# Nanobody mutations against a Bradyrhizobium DUF6894 protein

The target was a DUF6894 domain-containing protein from an unclassified Bradyrhizobium.

Target sequence: MTRYFFNVGGIRPFQDTLGEELFDDNAAWQAALDIARHIVASLRPGEGCRLEVMSAGRLIHSIEMTTKPSHAPALVDCDTNLASLR

Starting nanobody, numbered sequentially along the chain: QVQLVESGGALVQPGGSLRLSCAASGFVDSIAAVRWYRQAPGKEREWVAGIFLIFDHKSYEDSVEGRFTISRDDARNTVYLQMNSLKPEDTAVYYCAANATDEDGTSYDYWGQGTQVTVSS

This is the structural model for those sequences.
């Protein structure tokens, strides 16, 4: 069990000061993907967010989420490269 | 600016069930996450379960997964912890805590006073 902190930057900033205890870095990654999916669904065109997973003061995972401005509300451009999300 | 009140703690027999409530008031729109912690006598406080309200993401500590379920009622600004198949090892004071972000982007932690859960024959 390791403690992970889920921090959000950009249009909806949030600093996780309590954290959650998860089994390992892979469990933290699955949690991060689920959180990112929900964030992307709530973004408006032109908005962006960054989700950073921290443990023991170190960055473990990072997900960058972006949307295109001026497009139809259903258009969302999200980084889906699971091997190197930036 | 946020107040949390826990309720629902009681004495129950092993195998029993309880539902804890964490009712929030004040600046409730600023709450981004709610988590449950517990502290047994002579032990350190430990995380039990959590929900990121703004992300609708739920997570559980391994020993309670499958037995405990966290849920939300946004109309009542309340988060619940349904505890099933309770064991004597679940005996503790249960606290809810909220992570809130003010308009400047600064995050704050708020804690309730705790509710006692006792699982004993």
């Amino acid at each position: 069990m390791t403690r992970y902190f889920f921090n959000v930057g950009g249009i909806r900033p949030f600093q996780d000061t309590l954290g959650e205890e998860l089994f390992d870095d892979n469990a933290a990654w699955q949690a991060a993907l689920d959180i990112a999916r929900h964030i992307v669904a709530s973004l408006r065109p032109g908005e962006g967010c960054r989700l950073e997973v921290m443990s023991a003061g170190r960055l473990i995972h990072s997900i960058e989420m972006t949307t295109k401005p001026s497009h139809a509300p259903a258009l969302v451009d999200c980084d889906t490269n699971l091997a190197s999300l930036r | 600016q946020v107040q949390l009140v826990e309720s629902g703690g009681a004495l129950v027999q092993p195998g029993g069930s309880l539902r804890l409530s964490c009712a929030a008031s004040g600046f409730v729109d600023s709450i981004a996450a709610v988590r449950w912690y517990r502290q047994a006598p002579g032990k350190e406080r430990e995380w039990v379960a959590g929900i990121f309200l703004i992300f609708d993401h739920k997570s559980y500590e391994d020993s309670v997964e499958g037995r405990f379920t966290i849920s939300r009622d946004d109309a009542r600004n309340t988060v619940y912890l349904q505890m099933n198949s309770l064991k004597p090892e679940d005996t503790a004071v249960y606290y809810c805590a909220a992570n809130a972000t003010d308009e400047d982007g600064t995050s704050y932690d708020y804690w309730g006073q705790g509710t006692q859960v006792t699982v004993s024959s």

All structures and outcomes here were computational predictions, and none was confirmed by experiment.

## D56→N

Binder D56, in CDR2, only grazed target H38. The D56→N mutation did not appreciably alter predicted affinity, so the starting design remained the incumbent, the best so far. N56 made the same marginal contact, suggesting that charge mattered little here.

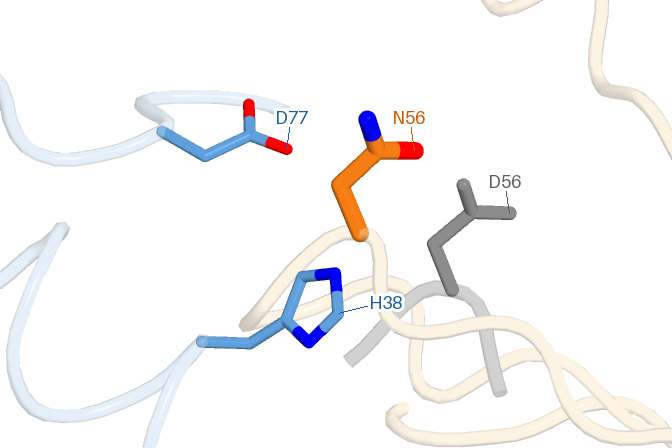
D56→N near target H38 and D77, with the old side chain gray, the new one orange and target residues blue. Each close-up shows one of several predicted models, with close polar atoms joined by dashes; the discussion ignores those that don't recur across predictions.

## S107→T

Binder S107, in CDR3, lay against target Q15 and hydrogen-bonded to its backbone. The mutant roughly kept its predicted affinity and was not adopted. T107 preserved both contacts and reached target T17, but binder N99 lost its hydrogen bond to the T17 backbone, possibly cancelling the gain.

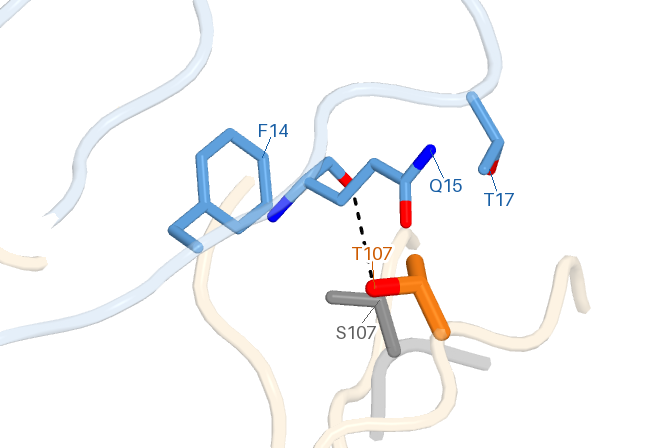
S107→T with target F14, Q15 and T17.

## R35→S

Binder R35, in CDR1, formed salt bridges with target D16 and E20 and packed against L18, G19 and E20. The mutation was predicted to leave the nanobody less able to bind. No reliable pose emerged, but serine was probably too short, and lacked the charge, to pair with those acids.

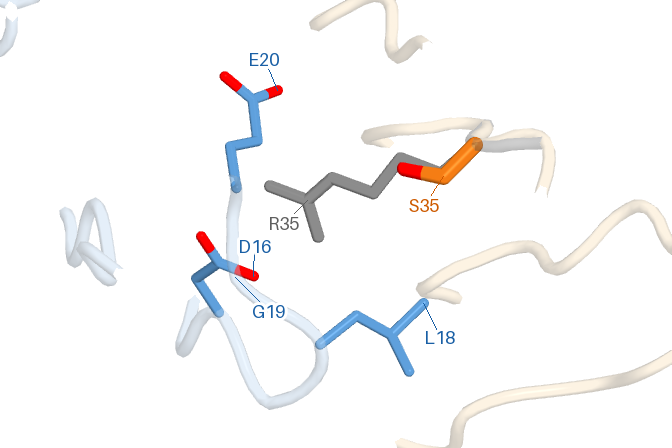
R35→S laid onto the incumbent's pose, with target D16, L18, G19 and E20.

## D109→T

Binder D109, in CDR3, hydrogen-bonded to target T17 and rested on L18. Modelled engagement of the target persisted essentially unchanged, and the incumbent stayed. T109 made both contacts too, so the negative charge appeared dispensable.

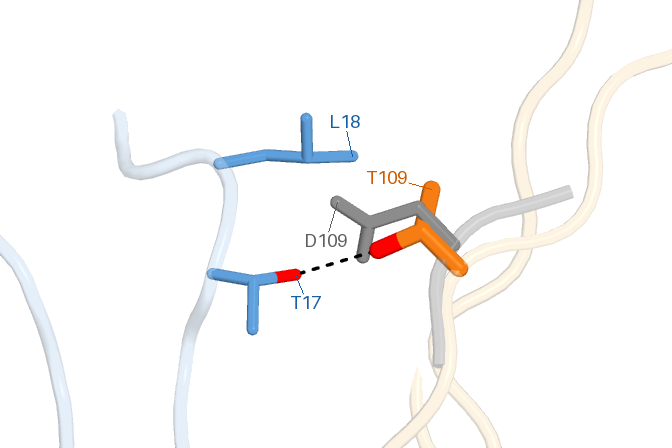
D109→T with target T17 and L18.

## G50→Y and F55→V

In the binder's CDR2, G50 brushed target E20, while F55 packed against target V8, I35 and I39 and made a backbone hydrogen bond with H38. In the prediction, the double mutant seemed to bind less strongly than the incumbent. Its placement was uncertain. Tyrosine may have crowded the interface, or valine underfilled the hydrophobic patch, but the effects could not be separated.

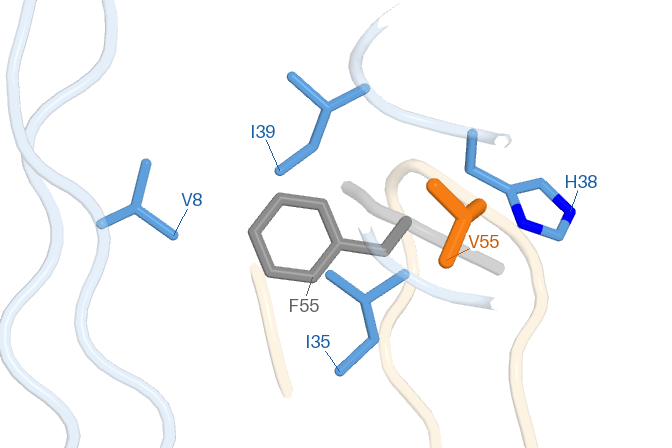
F55→V laid onto the incumbent's pose, with target V8, I35, H38 and I39.

## F55→N

This mutation changed only binder F55, the ring covering target V8, I35 and I39. It decreased predicted affinity and gave no dependable pose. A small polar amide was probably a poor partner for those aliphatic side chains.

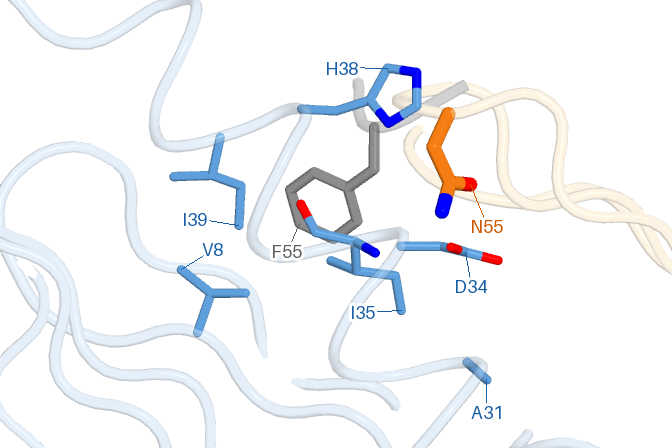
F55→N with target V8, A31, D34, I35, H38 and I39.

## D109→S

Serine replaced binder D109, which bonded to target T17 and touched L18. The mutant gained predicted affinity and became the incumbent. S109 kept the L18 contact but lost the hydrogen bond, so the contacts did not explain the gain. Since threonine had removed the charge without benefit, serine's smaller size may have mattered.

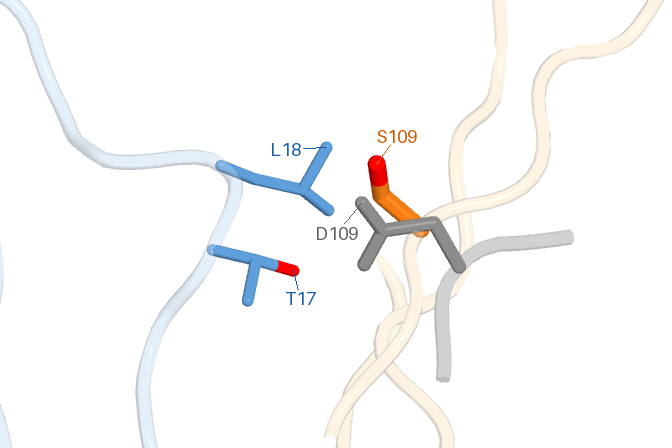
D109→S with target T17 and L18.

## S107→L

With S109 carried forward, leucine replaced binder S107, the partner of the target's Q15 backbone. The mutation was expected to leave the nanobody far less able to bind. The complex could not be modelled with confidence. Leucine had no hydroxyl to offer, and its bulk probably fitted badly so near the target's main chain.

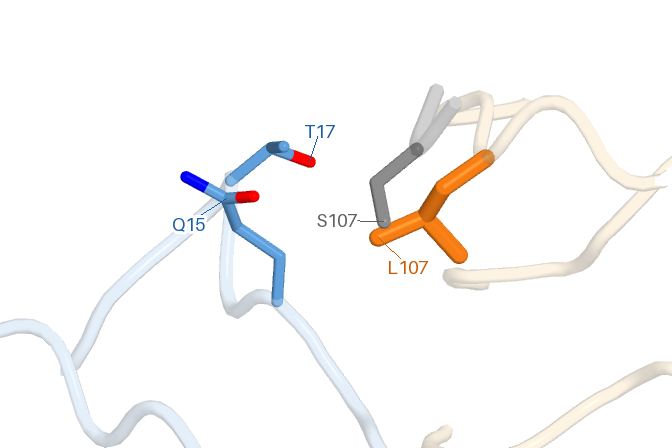
S107→L with target Q15 and T17.

## A97→L and T101→W

In the binder's CDR3, A97 sat against target L18 and T101 skimmed target F14. Predicted engagement waned sharply, and no trustworthy pose was found. Both mutations added bulk, so crowding was plausible, though neither could be blamed individually.

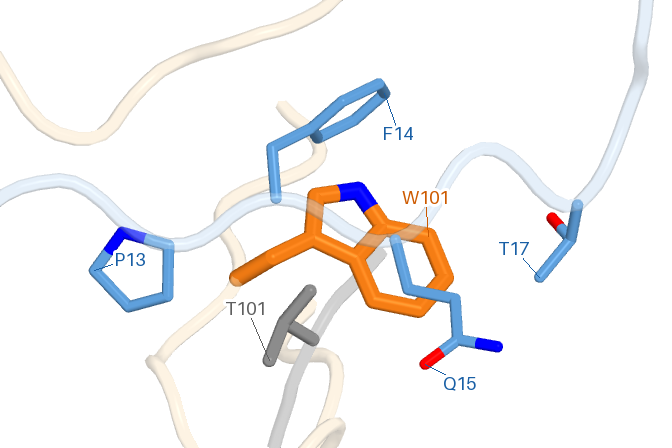
T101→W with target P13, F14, Q15 and T17.

## S107→N

Binder S107, hydrogen-bonded to the target's Q15 backbone, was exchanged for a larger polar residue. The mutant appeared, by computation, to bind less strongly than the incumbent. N107 touched target Q15 and T17 and still bonded to Q15, but no longer to its backbone. That suggested the geometry of the bond mattered as well as polarity.

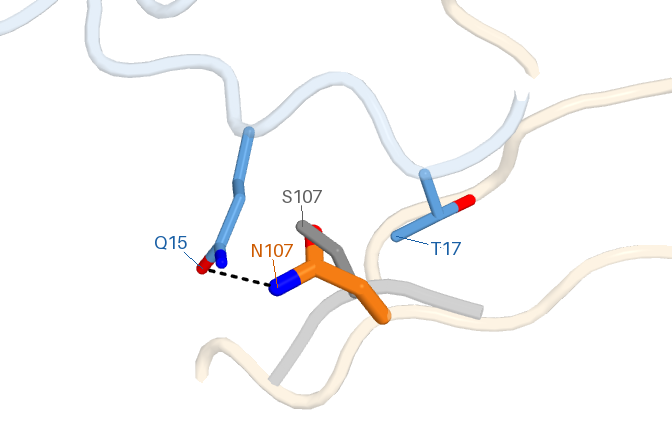
S107→N with target Q15 and T17.

## S107→I

Isoleucine took the place of binder S107 against target Q15. The change greatly decreased predicted affinity and left the pose unresolved. Isoleucine branches like the tolerated threonine, so its extra bulk and missing hydroxyl were the likelier causes.

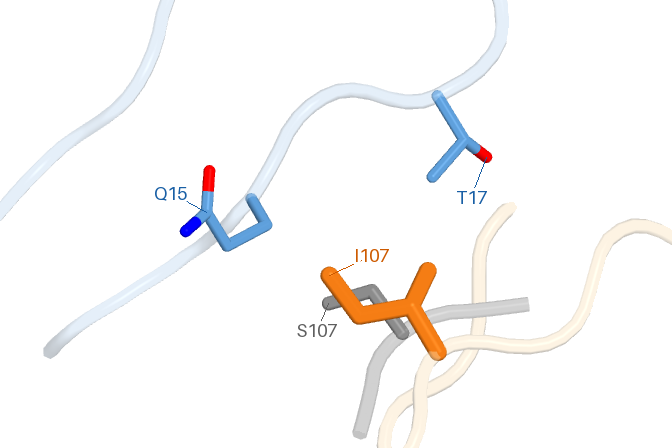
S107→I with target Q15 and T17.

## R35→Y

In the incumbent, binder R35 paired with target D16 and E20 and lay along G19 and E20. The tyrosine mutant lost much of its predicted affinity and could not be placed reliably. A neutral ring could not replace the salt bridges, and its rigid bulk may have explained a larger loss than with serine.

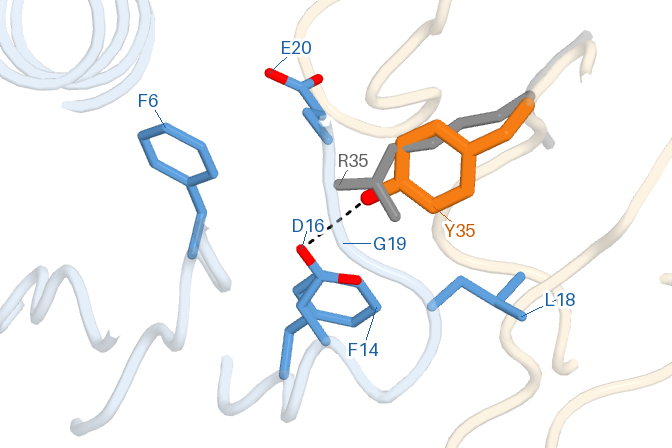
R35→Y with target F6, F14, D16, L18, G19 and E20.

## H57→T

Binder H57, in CDR2, hydrogen-bonded to target D34 and leaned on the helix at D34, I35 and H38. The mutation was predicted to leave the nanobody about as able to bind, and was not kept. T57 lost the bond but retained the packing, while binder R35, F52 and F55 gained contacts with target L18, F6 and I35, respectively. Either the bond contributed little or the added packing compensated.

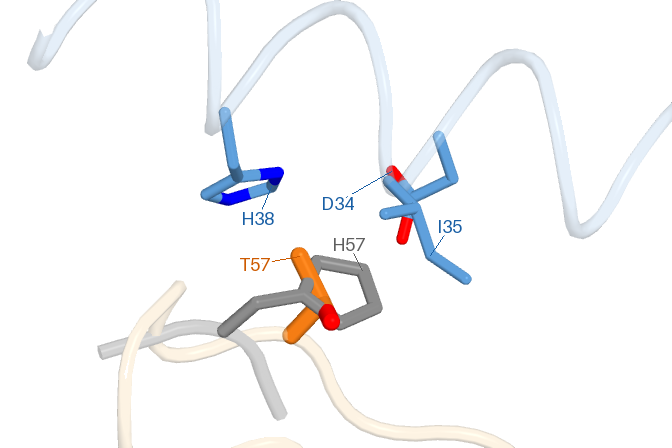
H57→T with target D34, I35 and H38.

## H57→P

Proline replaced the same binder histidine, which faced target D34, I35 and H38. Modelled engagement waned. P57 touched only H38. Since threonine had also lost the hydrogen bond, the likelier costs were reduced helix packing or proline's constraint on the CDR2 backbone.

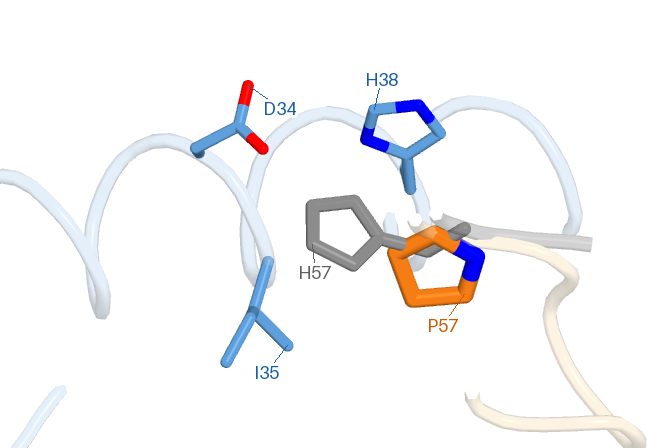
H57→P with target D34, I35 and H38.

## R35→I and S109→R

Binder R35 bridged target D16 and E20, and binder S109 rested on target L18. In the prediction, this mutant seemed to bind far less strongly than the incumbent. It had no credible pose. Lost salt bridges, a long charged side chain beside L18, or both could have been responsible.

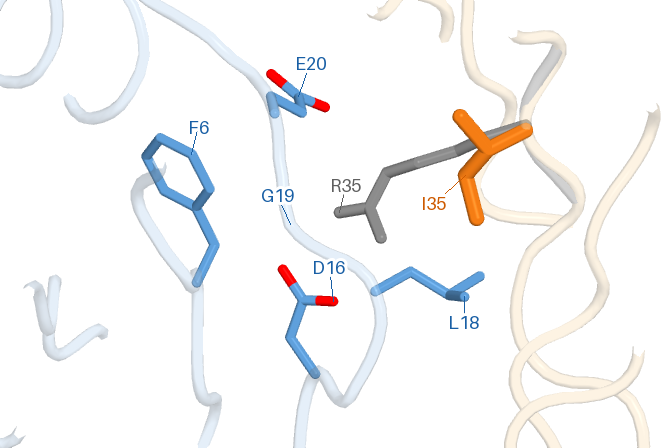
R35→I laid onto the incumbent's pose, with target F6, D16, L18, G19 and E20.

## R35→Y and S107→E

These mutations replaced binder R35, the partner of target D16 and E20, and binder S107, the partner of target Q15. Together they decreased predicted affinity steeply, leaving the binding mode uncertain. R35→Y had caused a large loss alone, so little could be inferred about the glutamate.

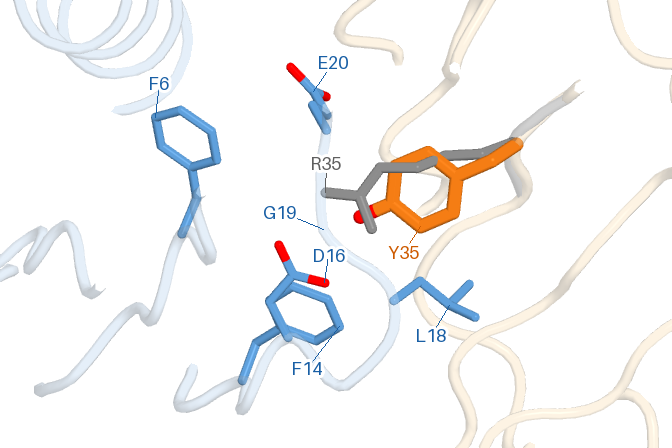
R35→Y laid onto the incumbent's pose, with target F6, F14, D16, L18, G19 and E20.

## T101→V and Y108→H

In the binder's CDR3, T101 and Y108 made only glancing contacts, with target F14 and T17 respectively. The mutant gained predicted affinity and became the incumbent, carrying both mutations alongside S109. V101 packed against target F14, although binder A33 lost its contact with that ring, and H108 stayed marginal. Exchanging a hydroxyl for a methyl plausibly suited the aromatic surface, but neither mutation was tested alone.

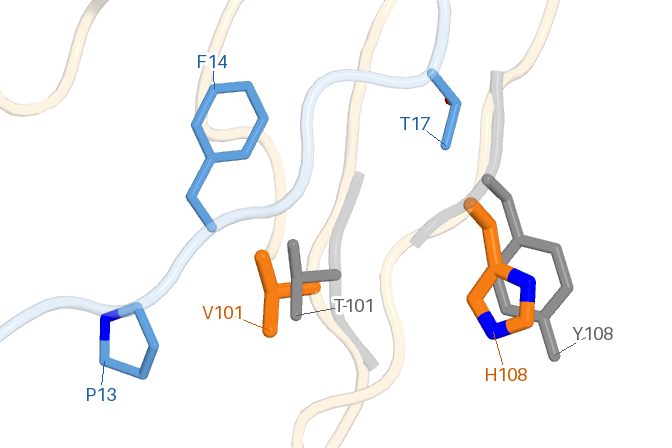
T101→V and Y108→H with target P13, F14 and T17.

## S107→T alongside V101, H108 and S109

Binder S107 still touched target Q15 and bonded to its backbone when threonine was tried again. Predicted engagement intensified, and the mutant became the incumbent. T107 kept both contacts. Binder A33 regained target F14 and binder I54 gained packing against target R12 and F14, while binder N99 lost its F14 contact. The added methyl may have subtly reseated the loops. Its earlier neutral result suggested that the benefit depended on the other CDR3 mutations.

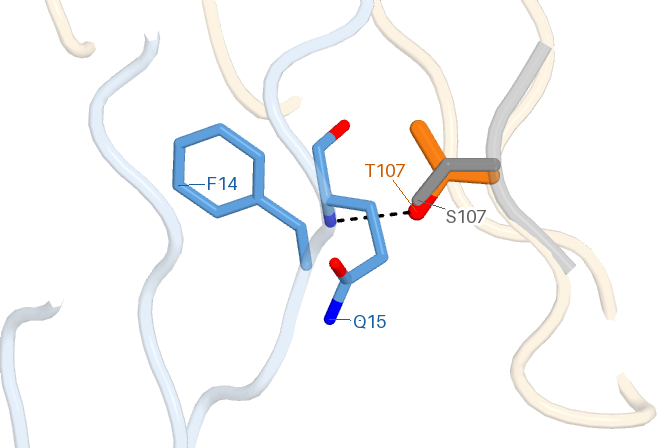
S107→T with target F14 and Q15.

## T101→V, S107→T, Y108→H and D109→S together

The best design overall carried these four CDR3 mutations and was predicted to bind far better than the starting nanobody, with a confidently modelled interface.

Final sequence: QVQLVESGGALVQPGGSLRLSCAASGFVDSIAAVRWYRQAPGKEREWVAGIFLIFDHKSYEDSVEGRFTISRDDARNTVYLQMNSLKPEDTAVYYCAANAVDEDGTTHSYWGQGTQVTVSS

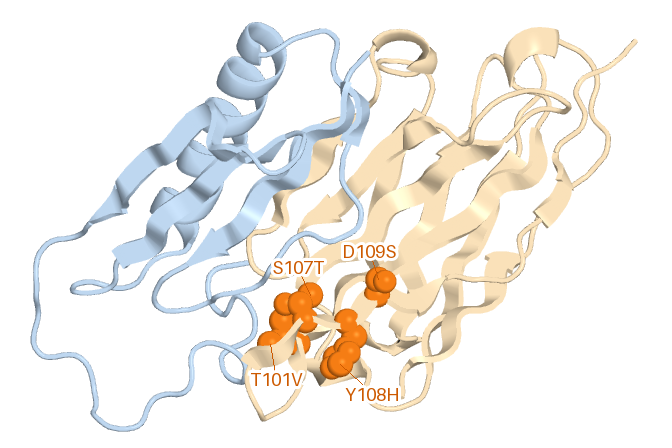
The whole final complex, with the target pale blue, the binder pale orange and side chains that differ from the start as orange spheres.

## What the predictions favored

The predictions favored arginine at binder position 35, paired with target D16 and E20, and a large hydrophobic ring at 55, against target V8 and I39. Position 57 accepted histidine or threonine, both of which covered the target helix. In the final model, binder A32, A33, F52, I54 and V101 surrounded target F14, while binder A97, N99, S109 and W111 surrounded target L18, though most of these were never varied alone.

In CDR3, small side chains were preferred at 107 and 109. Position 107 did best with a hydroxyl that reached the target's Q15 backbone, ultimately threonine, and 109 did best as serine. V101 and H108 were favored as a pair.

The predictions argued against neutral replacements for R35, asparagine at 55, proline at 57, and leucine, isoleucine or asparagine at 107. Bulky residues at 50, 97, 101 and 109 were also suspect, although each appeared only in a double mutant.